# Designing a minibinder for a pyridoxamine 5'-phosphate oxidase N-terminal domain-containing protein

The target is a pyridoxamine 5'-phosphate oxidase N-terminal domain-containing protein, or possibly one domain of it.

Target sequence: MTKLDDDARKILEGKNFIFLATVNPDGSPQVTPTWVDTDGHYVLINTAVGRVKHRNVKKNPQVALAITEQGNPYKLVMIKGRVIEEVTGHVAEDHIDKMAKKYTGAEKYQNRRPGEKRVLLKIEPHHVSRMR

Starting binder: MLEALIAAAFAAGLNADSITSALIAVVRVVISFIRKARANGEDPEEVITYLDDILGDMGPSENSPFYREMTPEEREAWRLAEEIVERHRRR

Structure prediction before any mutation:
């Protein structure tokens, strides 16, 4: 486990999109942009139960992440890590509301689909690199 | 096709000068890949699933400051994206 240094934490805490790479069943990559959070230790990503990225990490928890400071593509942080925990229930539902507030200013996430259940992915960083 | 989509979406997001513009740039690239697949007689299912993931995990609300910063063209791209995903889900 590699600690997130101060610069990595700041970019993860900012209003920046992170690109999350997961491994499909055939070994090919899937990459999606998404919202991101951190508790200073893990990288936190919220998605819905049953999304491709969720199904992928259940089978292969290895992930790669790339994030840049908005407006500065050369301030890039790259993280290789592993999903070590999936949290559901009110914790995950409250967390996507927190992300909606961070990114859009809304108090609650408003694009929930009928019957949707949120899942919070806790990602343990194993290697952190950057382009300077 | 998916590899090209990933590269184009990543580049579009990185080159935008605001968070709103970055999201819309990605959405436009994905829509263009859906249209190209349909024009070539290919099944766009995988690309539509990719679009659904983006909208489902990062969707702005109409009342948020994020949505208010969109140009008319950006709002139309977003509306089209939601329509594509809704139609796909109903199938």
């Amino acid at each position: 486990m590699t600690k997130l240094d101060d610069d990595a934490r700041k970019i993860l805490e900012g209003k920046n999109f992170i690109f999350l790479a997961t491994v499909n069943p055939d070994g090919s990559p899937q990459v999606t942009p998404t919202w991101v959070d951190t508790d200073g230790h893990y990288v936190l990503i919220n998605t819905a139960v049953g999304r491709v990225k969720h199904r992928n990490v259940k089978k292969n928890p290895q992930v790669a992440l790339a994030i840049t400071e908005q407006g500065n593509p050369y301030k890039l942080v790259m993280i290789k890590g592993r999903v070590i925990e999936e949290v559901t229930g009110h914790v995950a539902e409250d967390h996507i509301d927190k992300m909606a507030k961070k990114y859009t200013g809304a108090e609650k996430y408003q694009n929930r689909r009928p019957g949707e259940k949120r899942v919070l992915l806790k990602i343990e960083p194993h290697h952190v690199s950057r382009m300077r | 096709m998916l590899e090209a989509l990933i590269a184009a979406a990543f580049a579009a997001g990185l080159n935008a000068d605001s968070i709103t513009s970055a999201l819309i740039a990605v959405v436009r690239v994905v829509i263009s890949f859906i249209r190209k697949a349909r024009a070539n007689g290919e099944d766009p299912e995988e690309v539509i699933t990719y679009l659904d993931d983006i909208l489902g995990d990062m969707g702005p609300s109409e009342n948020s400051p994020f949505y208010r910063e969109m140009t008319p063209e950006e709002r139309e791209a977003w509306r089209l994206a939601e329509e594509i995903v809704e139609r796909h889900r109903r199938r």

All structures here are computed, and every statement about binding is a prediction from a modelled interface, not a measurement.

## G13N

Problem: The starting binder has no reliable placement on the target. What does replacing its helix 1 residue G13 with asparagine do?

Solution: The variant is predicted to bind more tightly, and G13N is kept. N13 rests against target F19, suggesting that a side chain here supplies packing that glycine cannot.

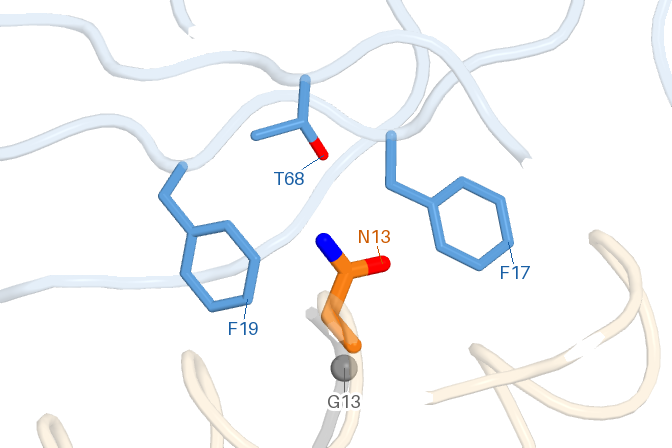
G13N, with the old residue in gray, the new one in orange and target F17, F19 and T68 in blue. In every panel, a dashed line is a polar contact in that particular model; a bond that most other predictions lack is treated as absent in the text.

## I54H, S64D and F66L

Problem: Binder I54 in helix 3 touches target P33, while loop residue S64 and helix 4 residue F66 meet target T104. How do I54H, S64D and F66L fare together?

Solution: They are predicted to destabilize the complex greatly and are dropped. No dependable pose remains. Disturbed nonpolar packing is plausible, but no single replacement can be blamed.

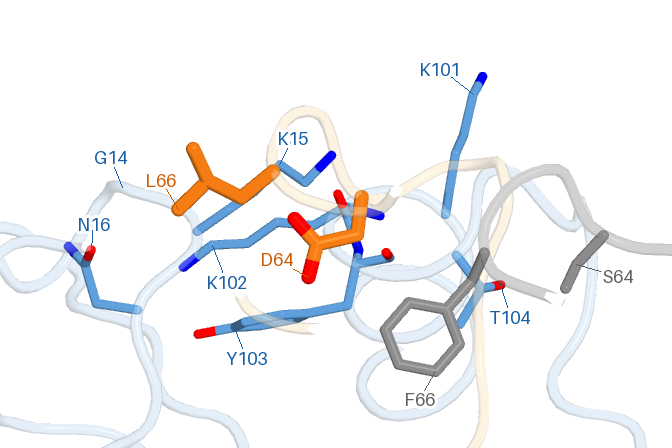
F66L and S64D laid onto the earlier design's pose, near target K15, Y103 and T104.

## M58T

Problem: Binder loop residue M58 nestles among target F17, P33, T34 and W35. What happens with threonine?

Solution: M58T is predicted to bind much more weakly, so methionine stays. The binder's placement becomes uncertain, probably because short, polar threonine cannot fill this largely nonpolar site.

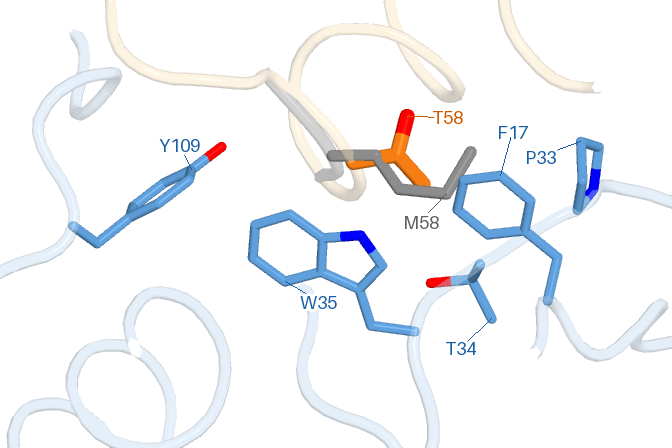
M58T beside target F17, P33, T34 and W35.

## M58W

Problem: What if tryptophan takes the place of binder M58 against those same target residues?

Solution: Much weaker binding is predicted, and M58W is rejected. Again there is no reliable pose. The site seems to need methionine's slim, flexible shape more than bulk.

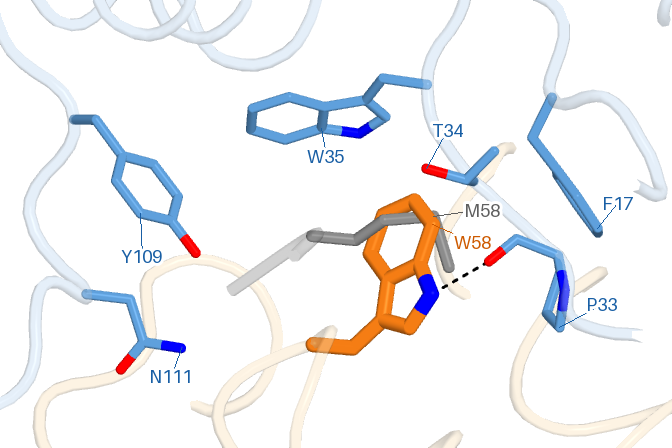
M58W with target F17, P33, W35 and Y109.

## N13W and L23W

Problem: Binder N13 touches target F19, and L23 in helix 2 touches target F17. What follows when both become tryptophan?

Solution: The variant is predicted to bind more weakly than the best design so far and is discarded. Its pose is unresolved. Either large ring might crowd the target's phenylalanines.

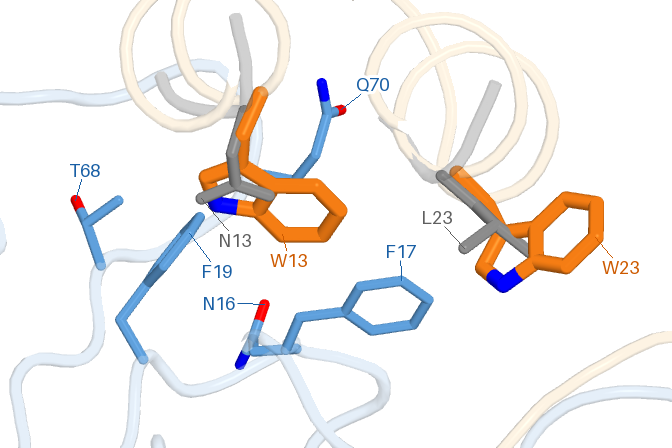
N13W and L23W near target F17, F19 and T68.

## A9L and S61G

Problem: Binder A9 in helix 1 grazes target F19, and loop residue S61 packs against and hydrogen-bonds to target Q110. What do A9L and S61G do?

Solution: The pair is predicted to stabilize the complex and carries forward. L9 packs against target F19, while G61 only brushes target Q110 and N111. Binder N13 gains target F17, and binder I19 trades target N16 for Y103. Binder G59 loses its backbone hydrogen bond to target Y109, and binder S64 its packing against target T104. Better coverage of the phenylalanines may outweigh these losses.

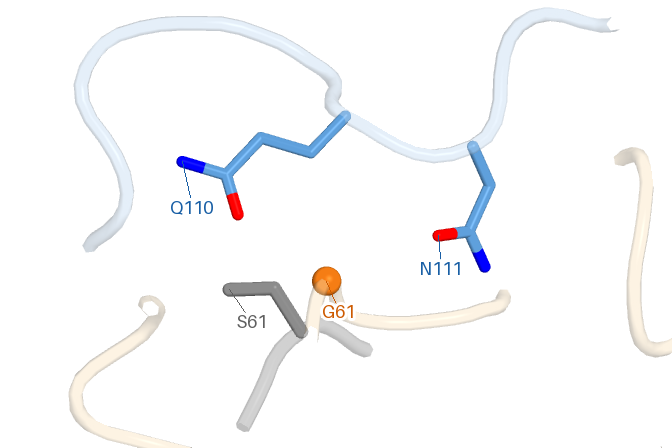
S61G beside target Q110 and N111.

## L23F and D53E

Problem: Binder L23 lies against target F17, and D53 in helix 3 forms a salt bridge with target R51. What is the effect of L23F with D53E?

Solution: Tighter binding is predicted, and both are kept. F23 still meets target F17. E53 gives up the salt bridge but packs against target R51 and V52, hydrogen-bonding to Q30 and the V52 backbone. Binder E82 gains a salt bridge to target R113. Glutamate's longer reach may help, as may the aromatic pairing.

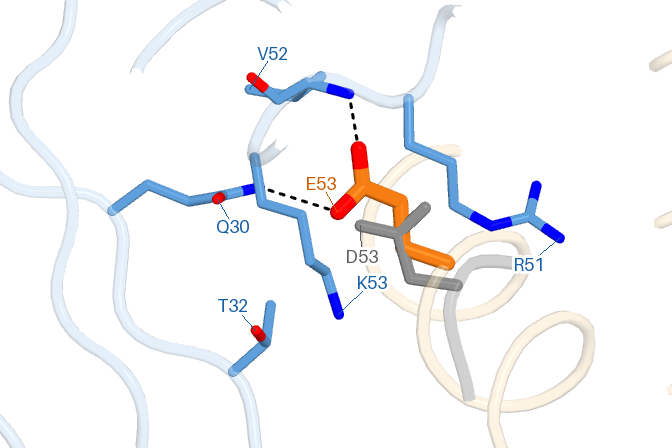
D53E among target Q30, R51, V52 and K53.

## S18T, I19P and W78Y

Problem: Binder loop residue S18 skims target Q70, I19 in helix 2 contacts target K15 and F17, and W78 in helix 5 has no lasting target contact. How do S18T, I19P and W78Y fare?

Solution: Together they are predicted to stabilize the complex, and all are retained. T18 still skims target Q70, P19 rests on target K15, and Y78 grazes target N111. Binder E53 adds packing against target K53. Proline may suit the start of helix 2, though its effect is not isolated.

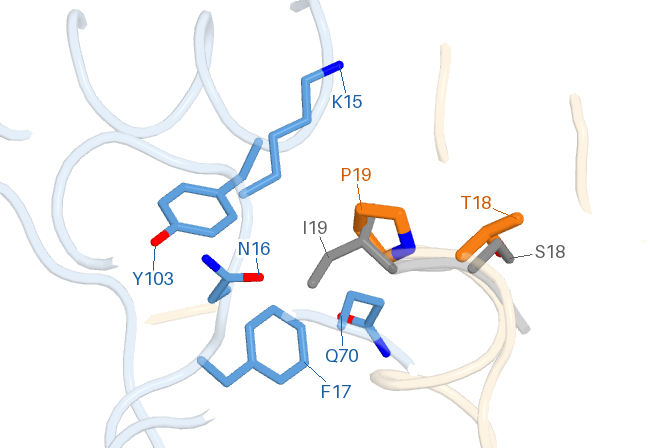
I19P and S18T near target K15, F17 and Q70.

## A16S, D17K and N40R

Problem: In a binder loop, the A16 backbone hydrogen-bonds to target Q70, which D17 lightly touches. Binder N40 in helix 2 has no steady target partner. What comes of A16S, D17K and N40R?

Solution: This variant is predicted to bind more tightly and becomes the best design so far. S16 keeps the bond, K17 brushes target Q70 and G71, and R40 remains unengaged. These nearly unchanged contacts do not explain the gain.

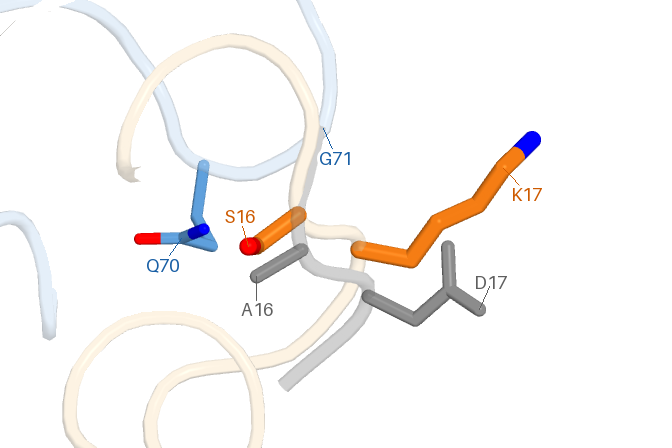
A16S and D17K beside target Q70 and G71.

## K17D, Y50W and E53D

Problem: Binder K17 brushes target Q70 and G71. In helix 3, Y50 lies along target Q30, V31 and T32, hydrogen-bonding to the V31 backbone, while E53 engages target Q30 and R51 through K53. What do K17D, Y50W and E53D do?

Solution: Predicted binding is far weaker, and the set is dropped. W50 retains only target Q30, and D53 loses target V52 and K53. D17 still grazes target Q70, to which binder N13 gains a backbone hydrogen bond. Losing the bonds to the target's backbone is a likely cost.

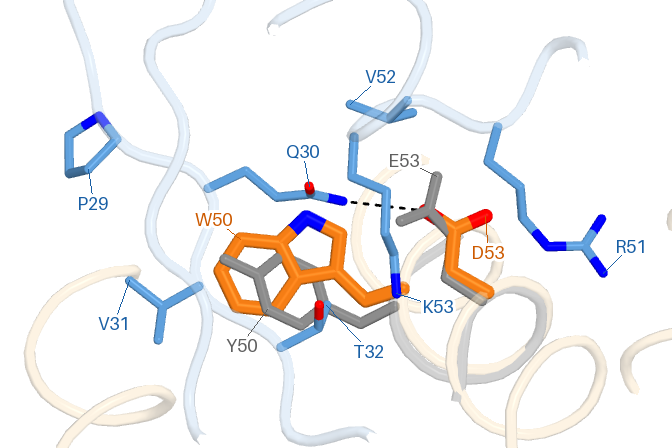
E53D and Y50W with target Q30, V31, R51 and V52.

## L9I and D57W

Problem: Binder L9 touches target F19. D57 in helix 3 hydrogen-bonds to target T47 and forms salt bridges with target R51, K53 and R118. What happens with L9I and D57W?

Solution: The pair is predicted to destabilize the complex severely and is not kept. No trustworthy pose emerges. Bulky, neutral tryptophan probably suits the positive cluster poorly, although L9I may contribute.

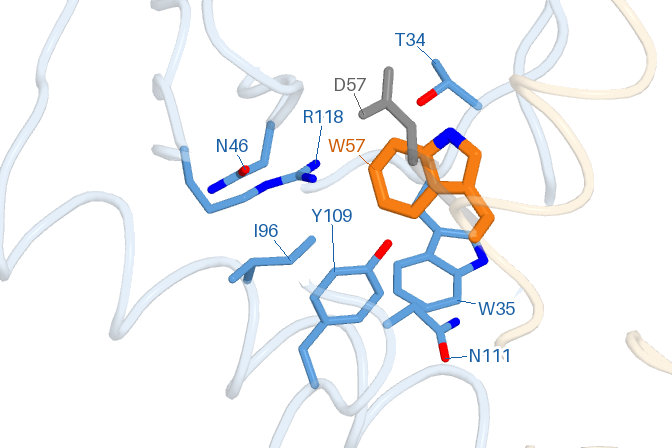
D57W near target W35, N46, Y109 and R118.

## N13S, D52Y and E53Q

Problem: Binder N13 contacts target F17 and F19. In helix 3, D52 pairs with target R113, and E53 hydrogen-bonds to target Q30, V52 and K53. How do N13S, D52Y and E53Q fare?

Solution: The variant is predicted to bind much more weakly and is set aside. S13 keeps only target F19, Y52 meets target R113 without a salt bridge, and Q53 merely rests on target V52. Binder Y50 also loses packing with target Q30, and binder G56 and D57 lose contacts with target R51. Removing two acids beside a basic surface may loosen helix 3.

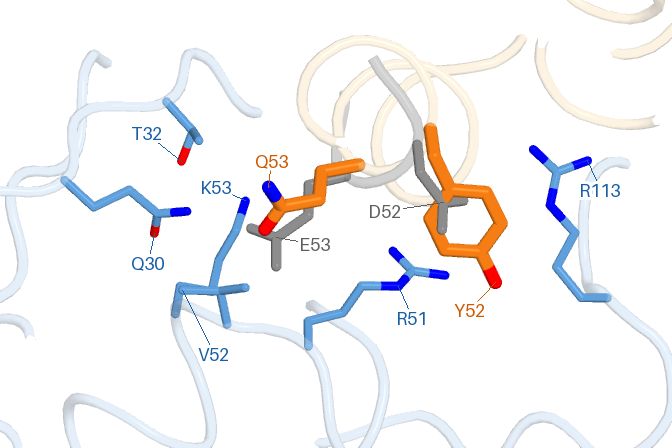
E53Q and D52Y with target Q30, R51, V52 and R113.

## S16N and P19R

Problem: The backbone of binder S16 bonds to target Q70, while P19 now only skims target K15, F17 and Q70. What follows from S16N and P19R?

Solution: Weaker binding is predicted, so neither stays. N16 preserves the bond, but R19 presses against target K15, where like charges probably repel. Binder N13 and A22 lose packing with target F17, as does binder Y50 with target Q30.

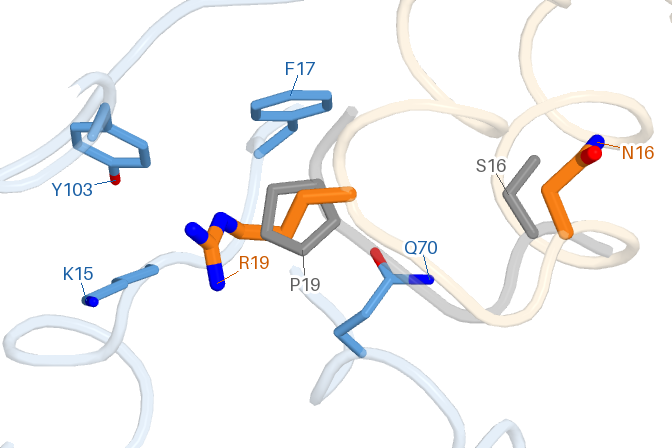
P19R and S16N near target K15, F17 and Q70.

## Y50M, D57M and S64L

Problem: Binder Y50 lines the target strand around V31, D57 pairs with target R51, K53 and R118, and S64 grazes target T104, A106 and Q110. What do Y50M, D57M and S64L do?

Solution: They are predicted to destabilize the complex sharply and are discarded. The binder cannot be placed reliably. Methionine offers neither tyrosine's hydroxyl nor aspartate's charge, and either loss could matter.

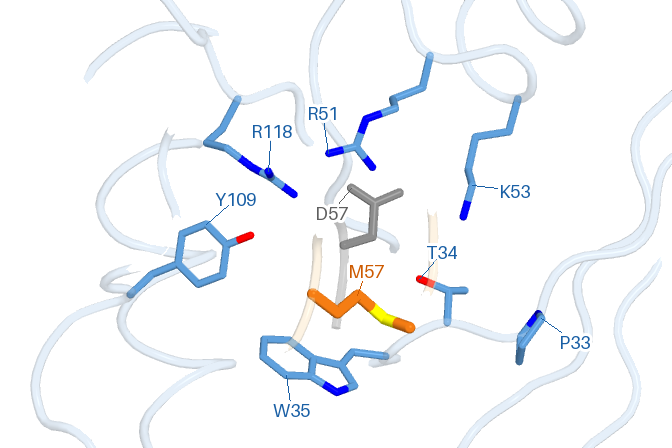
D57M among target W35, R51, K53 and R118.

## L2I

Problem: Binder L2 in helix 1 makes no persistent target contact. What does isoleucine do there?

Solution: L2I is predicted to bind more tightly and is kept. I2 has no steady target partner either, so the contacts leave this result unexplained.

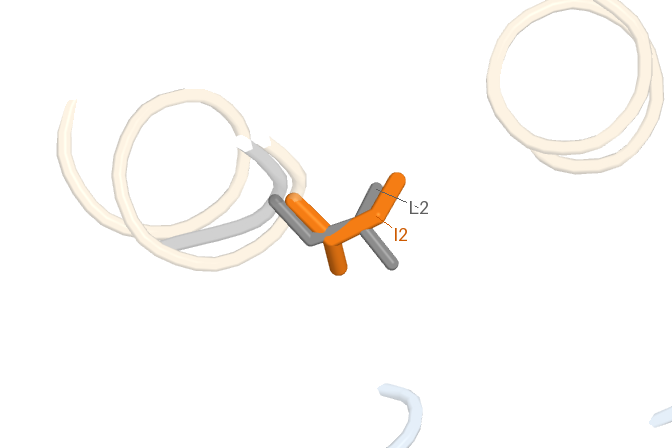
L2I, with no target residue near enough to draw.

## E53D and M58F

Problem: Binder E53 hydrogen-bonds to target Q30, V52 and K53, and M58 sits among target F17, P33, T34 and W35. How does E53D with M58F fare?

Solution: A large loss of complex stability is predicted, and both are rejected. F58 keeps the same neighbours. D53 bonds to target Q30 and forms a salt bridge with R51, but loses V52 and K53. Binder F66 loses its backbone hydrogen bond with target T104, and binder E82 its salt bridge with target R113. The shorter acid, the rigid ring or both may shift the binder.

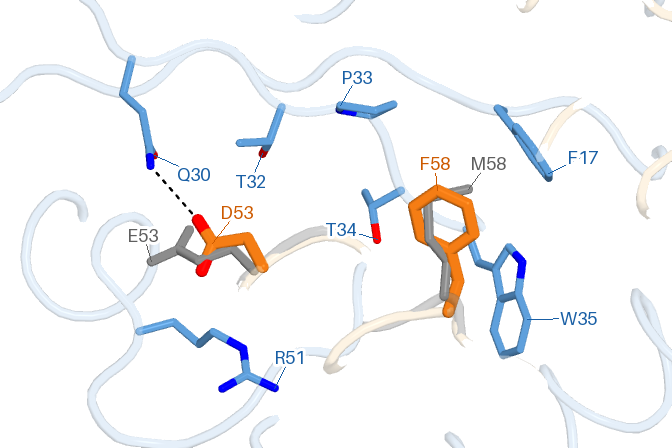
M58F and E53D with target F17, Q30, W35 and R51.

## E53Y and L55F

Problem: Binder E53 bonds to target Q30, V52 and K53, while the backbone of L55, also in helix 3, bonds to target Y109 and N111. What results from E53Y and L55F?

Solution: This variant is predicted to bind far more weakly and is dropped. F55 keeps its backbone bonds, but Y53 packs against target T32, R51 and V52 without hydrogen bonds. Binder S16 loses its bond to target Q70, and binder Y50 and D57 lose packing with target Q30 and R51, respectively. Packing alone seems a poor substitute for glutamate's bonds.

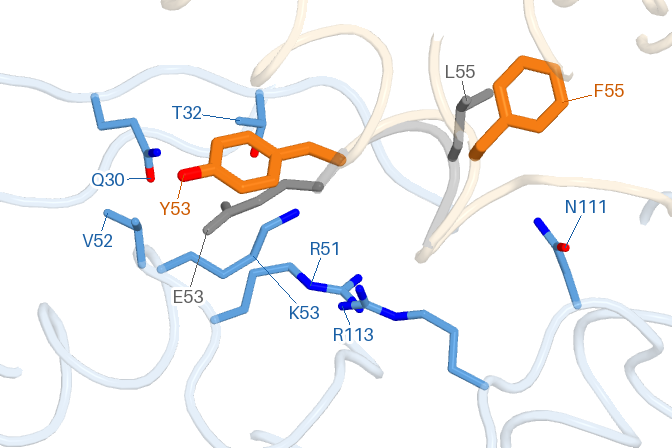
E53Y and L55F near target T32, R51, V52 and N111.

## What this target wants from a binder

The best design overall carries L2I, A9L, G13N, A16S, D17K, S18T, I19P, L23F, N40R, D53E, S61G and W78Y, and is predicted to bind far more tightly than the start.

Final binder: MIEALIAALFAANLNSKTPTSAFIAVVRVVISFIRKARARGEDPEEVITYLDEILGDMGPGENSPFYREMTPEEREAYRLAEEIVERHRRR

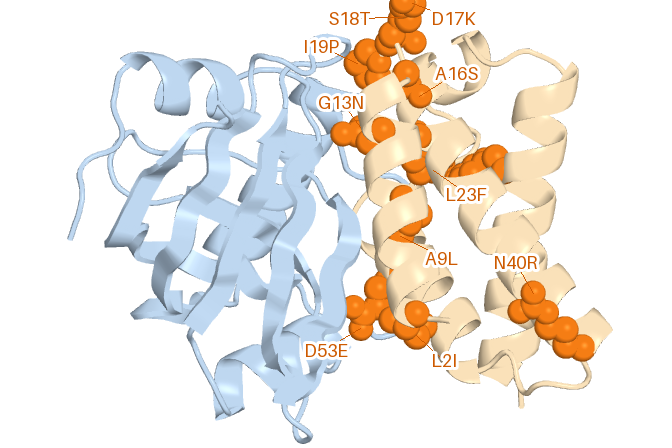
The final complex, with the target pale blue, the binder pale orange and side chains that differ from the start as orange spheres.

The predictions favor acidic residues on binder helix 3: D57 facing target R51, K53 and R118, D52 facing target R113, and E53 reaching target Q30 and the V52 and K53 backbone. They also favor binder Y50 along the target strand at V31, and flexible M58 beside target P33 and W35. Binder L9, F10, N13, A22 and F23 cover target F17 and F19 with mostly nonpolar side chains, while binder I54 and F66 meet target P33 and T104.

The predictions disfavor threonine or tryptophan at binder position 58. Less certainly, since these replacements come in groups, they argue against removing the helix 3 acids, shortening E53, replacing Y50, putting tryptophans at binder positions 13 and 23, or placing positive charge beside target K15.